Engineer: Which surface of the target, a DUF1488 family protein from Rhodoplanes serenus, does this 88-residue minibinder cover?

Target: MTASLRFPNRSRYYDPTGRAVGFWAYDQAMEAAFFVAEGILRRLQPGMSTDEPSVLQAFDVHRDRIQAAAVKAYARGGSGAHALSDDDF

Starting binder: SEAERAELAAVFRNMVLRRLEEFAERGQEVTEEIRERAERVIRKVEDPERISEEELLEILDRLWLLIAKAEREGYTVEEFVEEVEKLV

Structure prediction before any mutation:
């Protein structure tokens, strides 16, 4: 049975230490946190510059693909934040 | 729907309570007063006559951003709960 991950909002957060964009979803009553690395975003959006607004824009443009990848990452299981990988795309 | 709203309100409760537990694990005193203040906000969110589903979605988004900011800037539990009170 596939988990019912829901993405109710469009918010995201740039983590400069991890150089990744964080976002959240929920499954029933439990939140789940996800991160997509800047390197992955650059592969989705060739020509993306390194500044935070450009990274967030790349996230926003490719949100649907990133959310689908998050579903795959969530299905792999594990506790804590879920780091997306290239194989999730 | 009524079920979806209830689920979102439970997400709010879990997000707040998990953070209080994390503060306590990091050595901060989570007093009875602080717990009651947090619970008061949670009960407001759980009441569909006070907070609509659409308002709750906005509040959840703001809570998520608040949690990220609190982690980055090293909030005390008092500072965190004060900001949670402002969400509602």
């Amino acid at each position: 049975m596939t988990a019912s991950l829901r993405f109710p909002n469009r918010s995201r957060y740039y983590d400069p230490t991890g150089r990744a964009v964080g976002f959240w979803a929920y499954d029933q009553a439990m939140e789940a946190a996800f991160f997509v690395a800047e390197g992955i975003l650059r592969r989705l959006q060739p020509g993306m510059s390194t500044d935070e607004p450009s990274v967030l824009q790349a996230f926003d443009v490719h949100r649907d693909r990133i959310q689908a990848a998050a579903v795959k990452a969530y299905a792999r299981g594990g506790s804590g934040a879920h780091a997306l990988s290239d194989d999730d795309f | 729907s009524e079920a979806e709203r209830a689920e979102l309100a439970a997400v709010f409760r879990n997000m707040v309570l998990r953070r209080l537990e994390e503060f306590a694990e990091r050595g901060q005193e989570v007093t009875e007063e602080i717990r009651e203040r947090a619970e008061r906000v949670i009960r407001k969110v759980e009441d569909p006559e006070r907070i609509s589903e659409e308002e709750l979605l906005e509040i959840l988004d703001r809570l998520w951003l608040l949690i990220a900011k609190a982690e980055r800037e090293g909030y005390t539990v008092e500072e965190f709960v004060e900001e949670v009170e402002k969400l509602v």

Analyst: Its first and third helices cover the target's strand residues Trp24, Tyr26 and Glu31 and the neighboring loops. All structures and effects on binding here are computed, not measured. Each variant is compared with the reference, the best design so far.

Engineer: What does tyrosine in place of the binder's Trp64 do?

Analyst: It is expected to help, and becomes the reference. This third-helix ring keeps the target's Gly22, Phe23 and Trp24, trades Ala33 for Tyr13, and hydrogen-bonds to Phe23's backbone. Adding a hydroxyl while preserving aromatic packing may explain the gain.

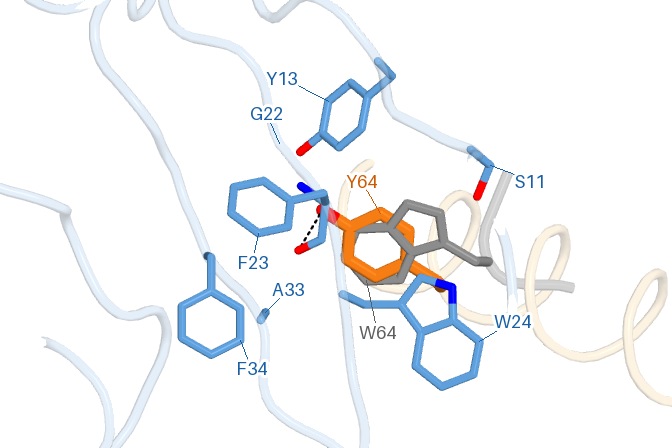
Tyrosine (orange) in place of Trp64 (gray), with target residues including Tyr13, Phe23 and Trp24 in blue. Here and below, any dashes link polar atoms that lie close in one sampled model; the discussion ignores those that don't recur across predictions.

Engineer: And glutamine in place of Met15, with tryptophan in place of Arg72?

Analyst: The predicted effect is strongly negative. Met15 rests against the target's Glu31, while Arg72 only grazes its Tyr13. The variant has no reliable placement, so the cause is unclear.

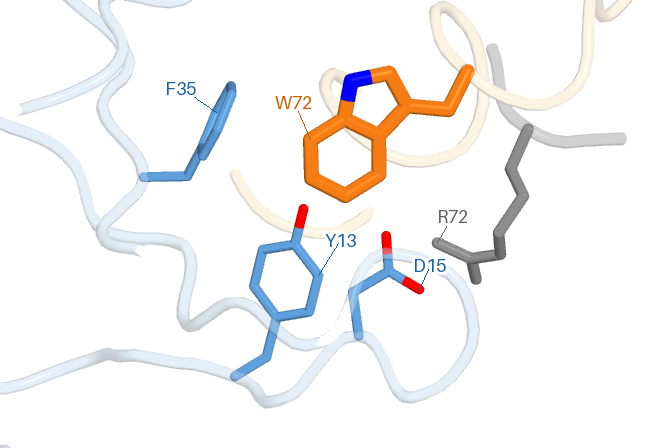
Tryptophan in place of Arg72, with target Tyr13, Asp15 and Phe35.

Engineer: Aspartate in place of Glu7, and alanine in place of Val11?

Analyst: That is expected to hurt. In the first helix, Asp7 gains a salt bridge to the target's Arg6 but loses its Tyr26; Ala11 still meets target Tyr26 and Ala29. Contacts with target Trp24 and Met30 disappear elsewhere, suggesting shorter side chains loosen the fit.

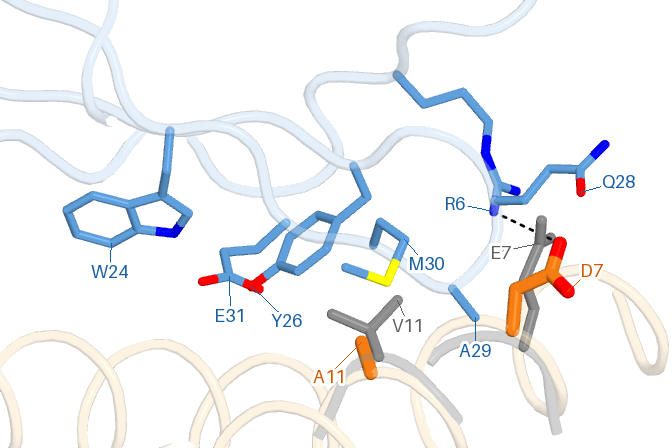
Aspartate in place of Glu7 and alanine in place of Val11, with target Arg6, Tyr26 and Ala29.

Engineer: Phenylalanine in place of Glu7, plus alanine in place of Leu57?

Analyst: The pair is expected to hurt badly. Glu7 lies against the target's Tyr26 and Gln28, and Leu57 against its Pro8 and Asn9. With no dependable pose, either change could be responsible.

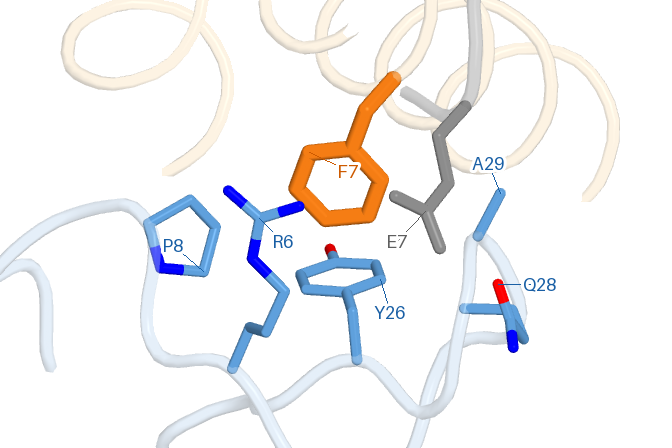
Phenylalanine in place of Glu7, with target Arg6, Tyr26 and Gln28.

Engineer: What about leucine in place of Val11, valine in place of Leu57 and serine in place of Asp61?

Analyst: A large negative effect is predicted. Leu11 reaches more of the target, but Val57 loses a backbone hydrogen bond to target Asn9. Ser61 still bonds to that asparagine, but drops aspartate's bonds to target Ser11 and Trp24. Those losses may outweigh the added packing.

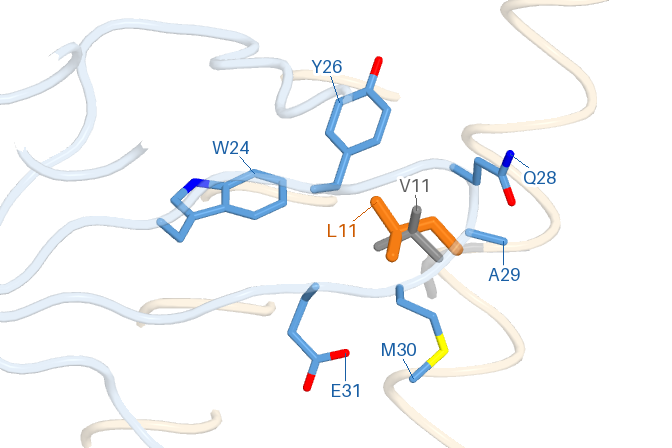
Leucine in place of Val11, with target Trp24, Tyr26 and Met30.

Engineer: And phenylalanine in place of Glu7 alone?

Analyst: It is expected to hurt severely, even with Leu57 intact. No trustworthy pose emerges; perhaps a rigid ring fits poorly where flexible glutamate meets the target's Tyr26 and Gln28.

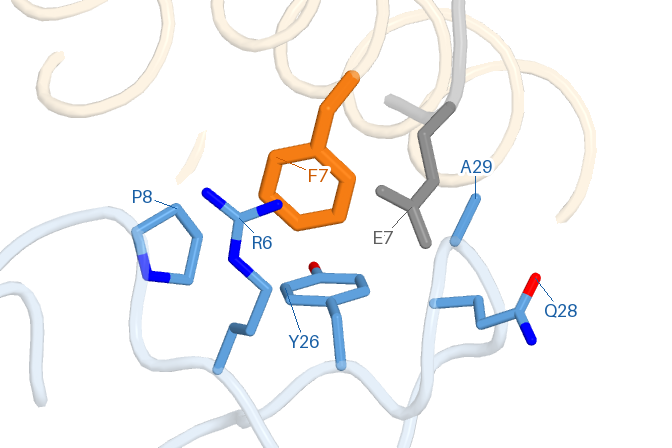
Phenylalanine in place of Glu7, with target Tyr26 and Gln28.

Engineer: Isoleucine in place of Arg18, with arginine in place of Glu29?

Analyst: The predicted effect is positive, and both enter the reference. Position 18, in the first helix, exchanges a salt bridge with target Glu31 for nonpolar packing against target Met30. The binder's loop position 29 makes no lasting contact either way, and its Leu57 lets go of target Asn9.

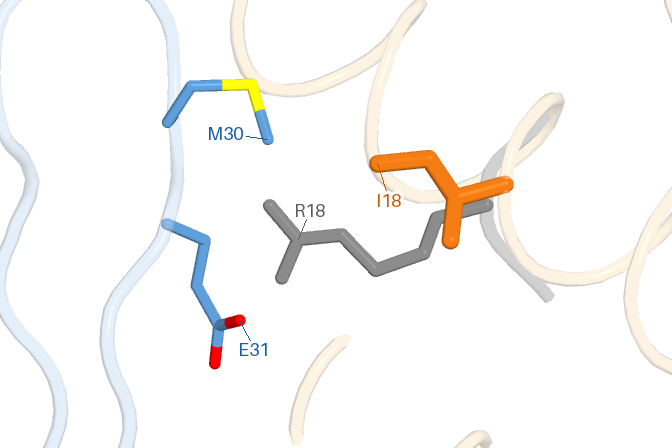
Isoleucine in place of Arg18, with target Met30 and Glu31.

Engineer: What if arginine returns in place of Ile18?

Analyst: That is expected to hurt, although arginine touches the target's Met30 and restores the bridge to its Glu31. This isolates a preference for isoleucine, which the contacts alone don't explain.

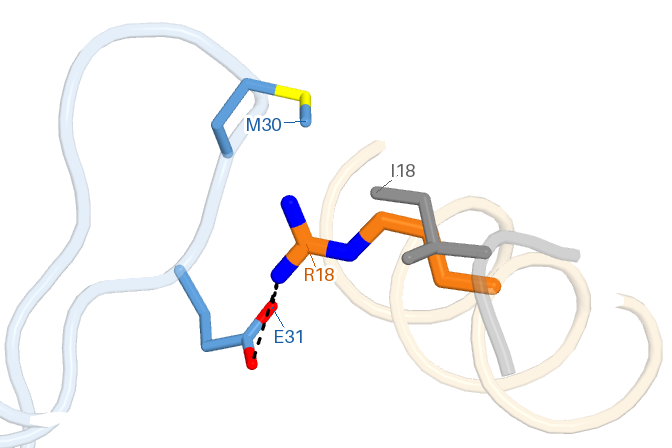
Arginine in place of Ile18, with target Met30 and Glu31.

Engineer: Aspartate in place of Glu2, glutamine in place of Asp61 and proline in place of Ala68?

Analyst: The predicted effect is sharply negative, with no credible placement. In the reference, Asp61 hydrogen-bonds to the target's Asn9, Ser11 and Trp24, while the other two positions make no stable contact.

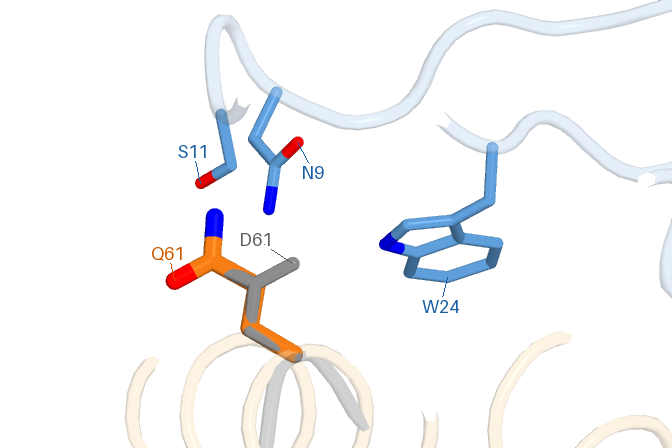
Glutamine in place of Asp61, overlaid on the reference pose, with target Asn9, Ser11 and Trp24.

Engineer: Just glutamine in place of Asp61 and proline in place of Ala68?

Analyst: These too are expected to hurt greatly, so the damage doesn't require Asp2. The pose is again uncertain. Glutamine may disturb aspartate's hydrogen bonds, and proline may strain the third helix in this sequence.

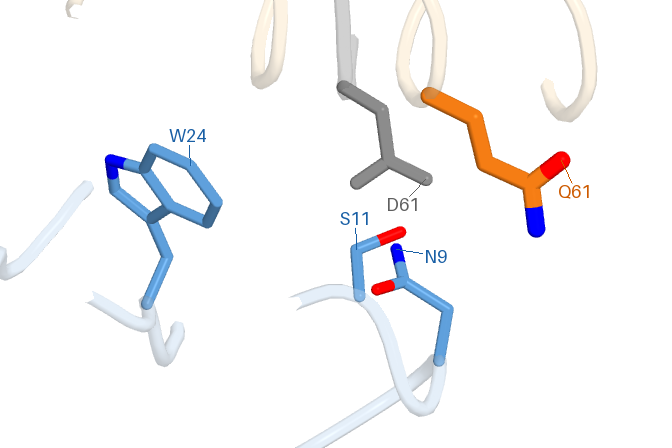
Glutamine in place of Asp61, with target Asn9, Ser11 and Trp24.

Engineer: Glutamine in place of Asp61, alanine in place of Leu63 and proline in place of Ala68?

Analyst: Together they are expected to help greatly, giving a new reference. The binder shifts: Gln61 leans on target Asn9 and bonds to the backbone of target Arg10, Pro68 meets target Tyr13 and Trp24, and Tyr64 gains target Tyr26 and a hydrogen bond to target Glu31. Only Ala63 distinguishes this from the previous variant, yet it has no steady target contact. Its smaller size may let the proline-bearing helix settle differently.

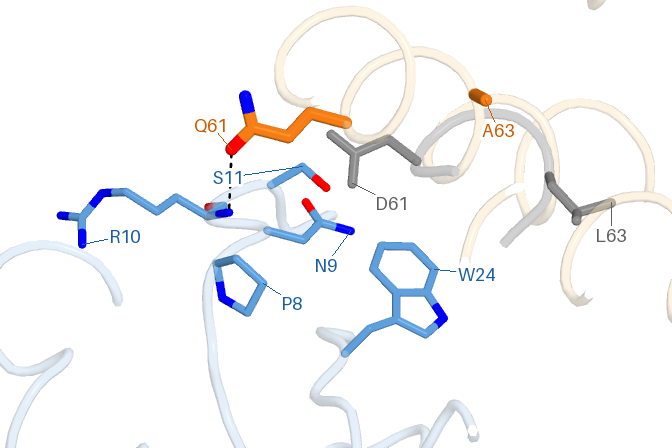
Glutamine in place of Asp61 and alanine in place of Leu63, with target Asn9, Arg10 and Trp24.

Engineer: Glutamine in place of Glu7, lysine in place of Leu57 and valine in place of Tyr64?

Analyst: A strongly negative effect is predicted, without a reliable pose. The changes remove the charge pairing with target Arg6, put a charge beside its Pro8, and take away the ring against its Trp24 and Tyr26. Any could matter.

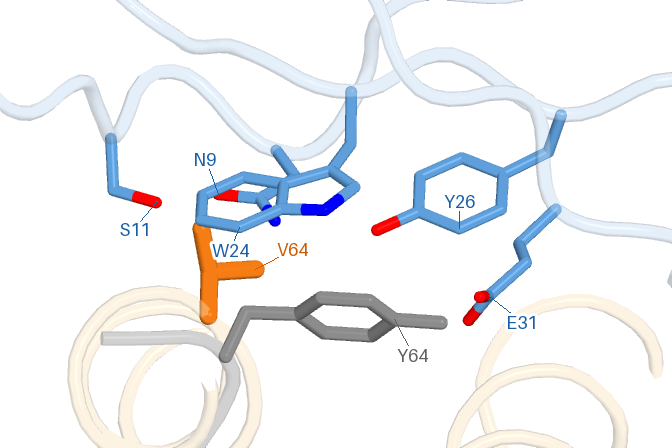
Valine in place of Tyr64, overlaid on the reference pose, with target Trp24, Tyr26 and Glu31.

Engineer: Leucine in place of Ala10, threonine in place of Gln61 and lysine in place of Leu65?

Analyst: They are expected to hurt substantially. Leu10 sits more firmly against target Ala29, but Thr61 trades target Asn9 and Arg10 for a backbone bond to its Ser11. Lys65 only brushes that serine, where leucine packs. A looser hold on this loop may be the cost.

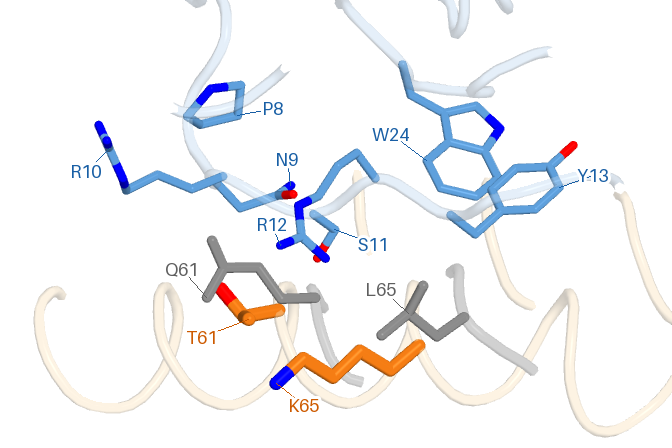
Threonine in place of Gln61 and lysine in place of Leu65, with target Asn9, Arg10 and Ser11.

Engineer: Aspartate back in place of Gln61?

Analyst: The predicted effect is heavily negative. Aspartate keeps the bond to target Arg10 and adds bonds to its Ser11, but the binder loses packing against the target's Pro8, Asn9, Gln28 and Ala29. Glutamine's longer, neutral side chain seems to suit the shifted pose.

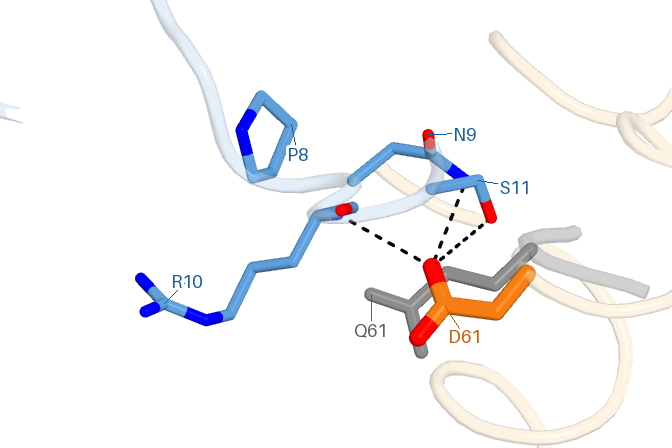
Aspartate in place of Gln61, with target Asn9, Arg10 and Ser11.

Engineer: Arginine in place of Tyr64, and phenylalanine in place of Pro68?

Analyst: That is expected to hurt badly, leaving no convincing pose. Both original residues press against the target's Trp24, in an aromatic patch that may not accommodate the added charge or bulk.

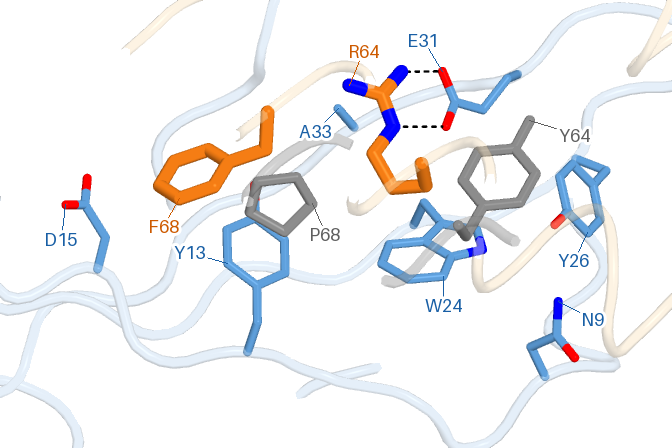
Arginine in place of Tyr64 and phenylalanine in place of Pro68, with target Tyr13, Trp24 and Tyr26.

Engineer: Glutamine in place of Asn14, with arginine in place of Gln61?

Analyst: The predicted effect is very negative, and the placement unresolved. Asn14 and Gln61 bond to the target's backbone at Ala29 and Arg10, respectively; longer side chains may overshoot those partners.

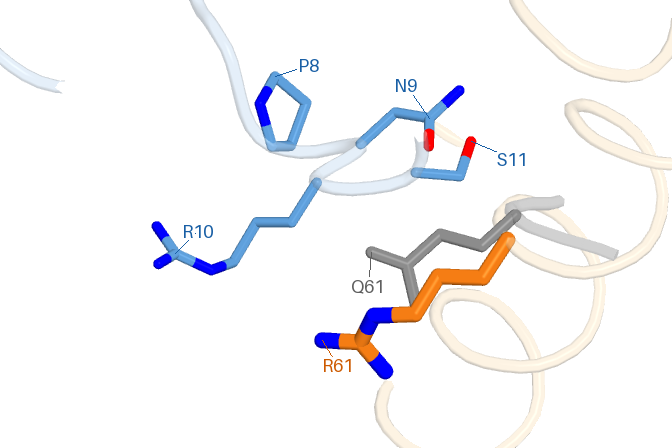
Arginine in place of Gln61, overlaid on the reference pose, with target Asn9 and Arg10.

Engineer: Which design is best overall?

Analyst: The one carrying Ile18, Arg29, Gln61, Ala63, Tyr64 and Pro68. It is predicted to bind far better than the start, with a confidently modelled interface.

Its sequence: SEAERAELAAVFRNMVLIRLEEFAERGQRVTEEIRERAERVIRKVEDPERISEEELLEILQRAYLLIPKAEREGYTVEEFVEEVEKLV

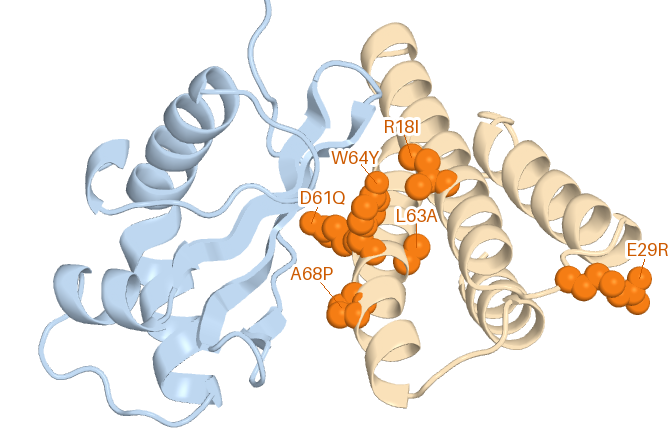
The final complex, with the target pale blue, the binder pale orange and changed side chains as orange spheres.

Engineer: What does this target want from a binder?

Analyst: On the third helix, the predictions favor tyrosine at 64 against target Trp24, Tyr26 and Glu31, and nonpolar Leu57 against target Pro8. They favor glutamine at 61 for the target's loop backbone and compact proline at 68 for its aromatic patch, but that pair is expected to help only alongside small Ala63.

On the first helix, the favored design keeps acidic Glu7 by target Arg6, nonpolar Val11 on target Tyr26, Asn14 bonded to target Ala29, and basic Arg19 paired with target Glu31. Isoleucine is preferred to arginine at 18 in the earlier pose.

The predictions argue against phenylalanine at 7, aspartate at 61 once the pose shifts and, less certainly, losing the ring at 64. Extra hydrogen bonds or salt bridges do not by themselves mean better predicted binding.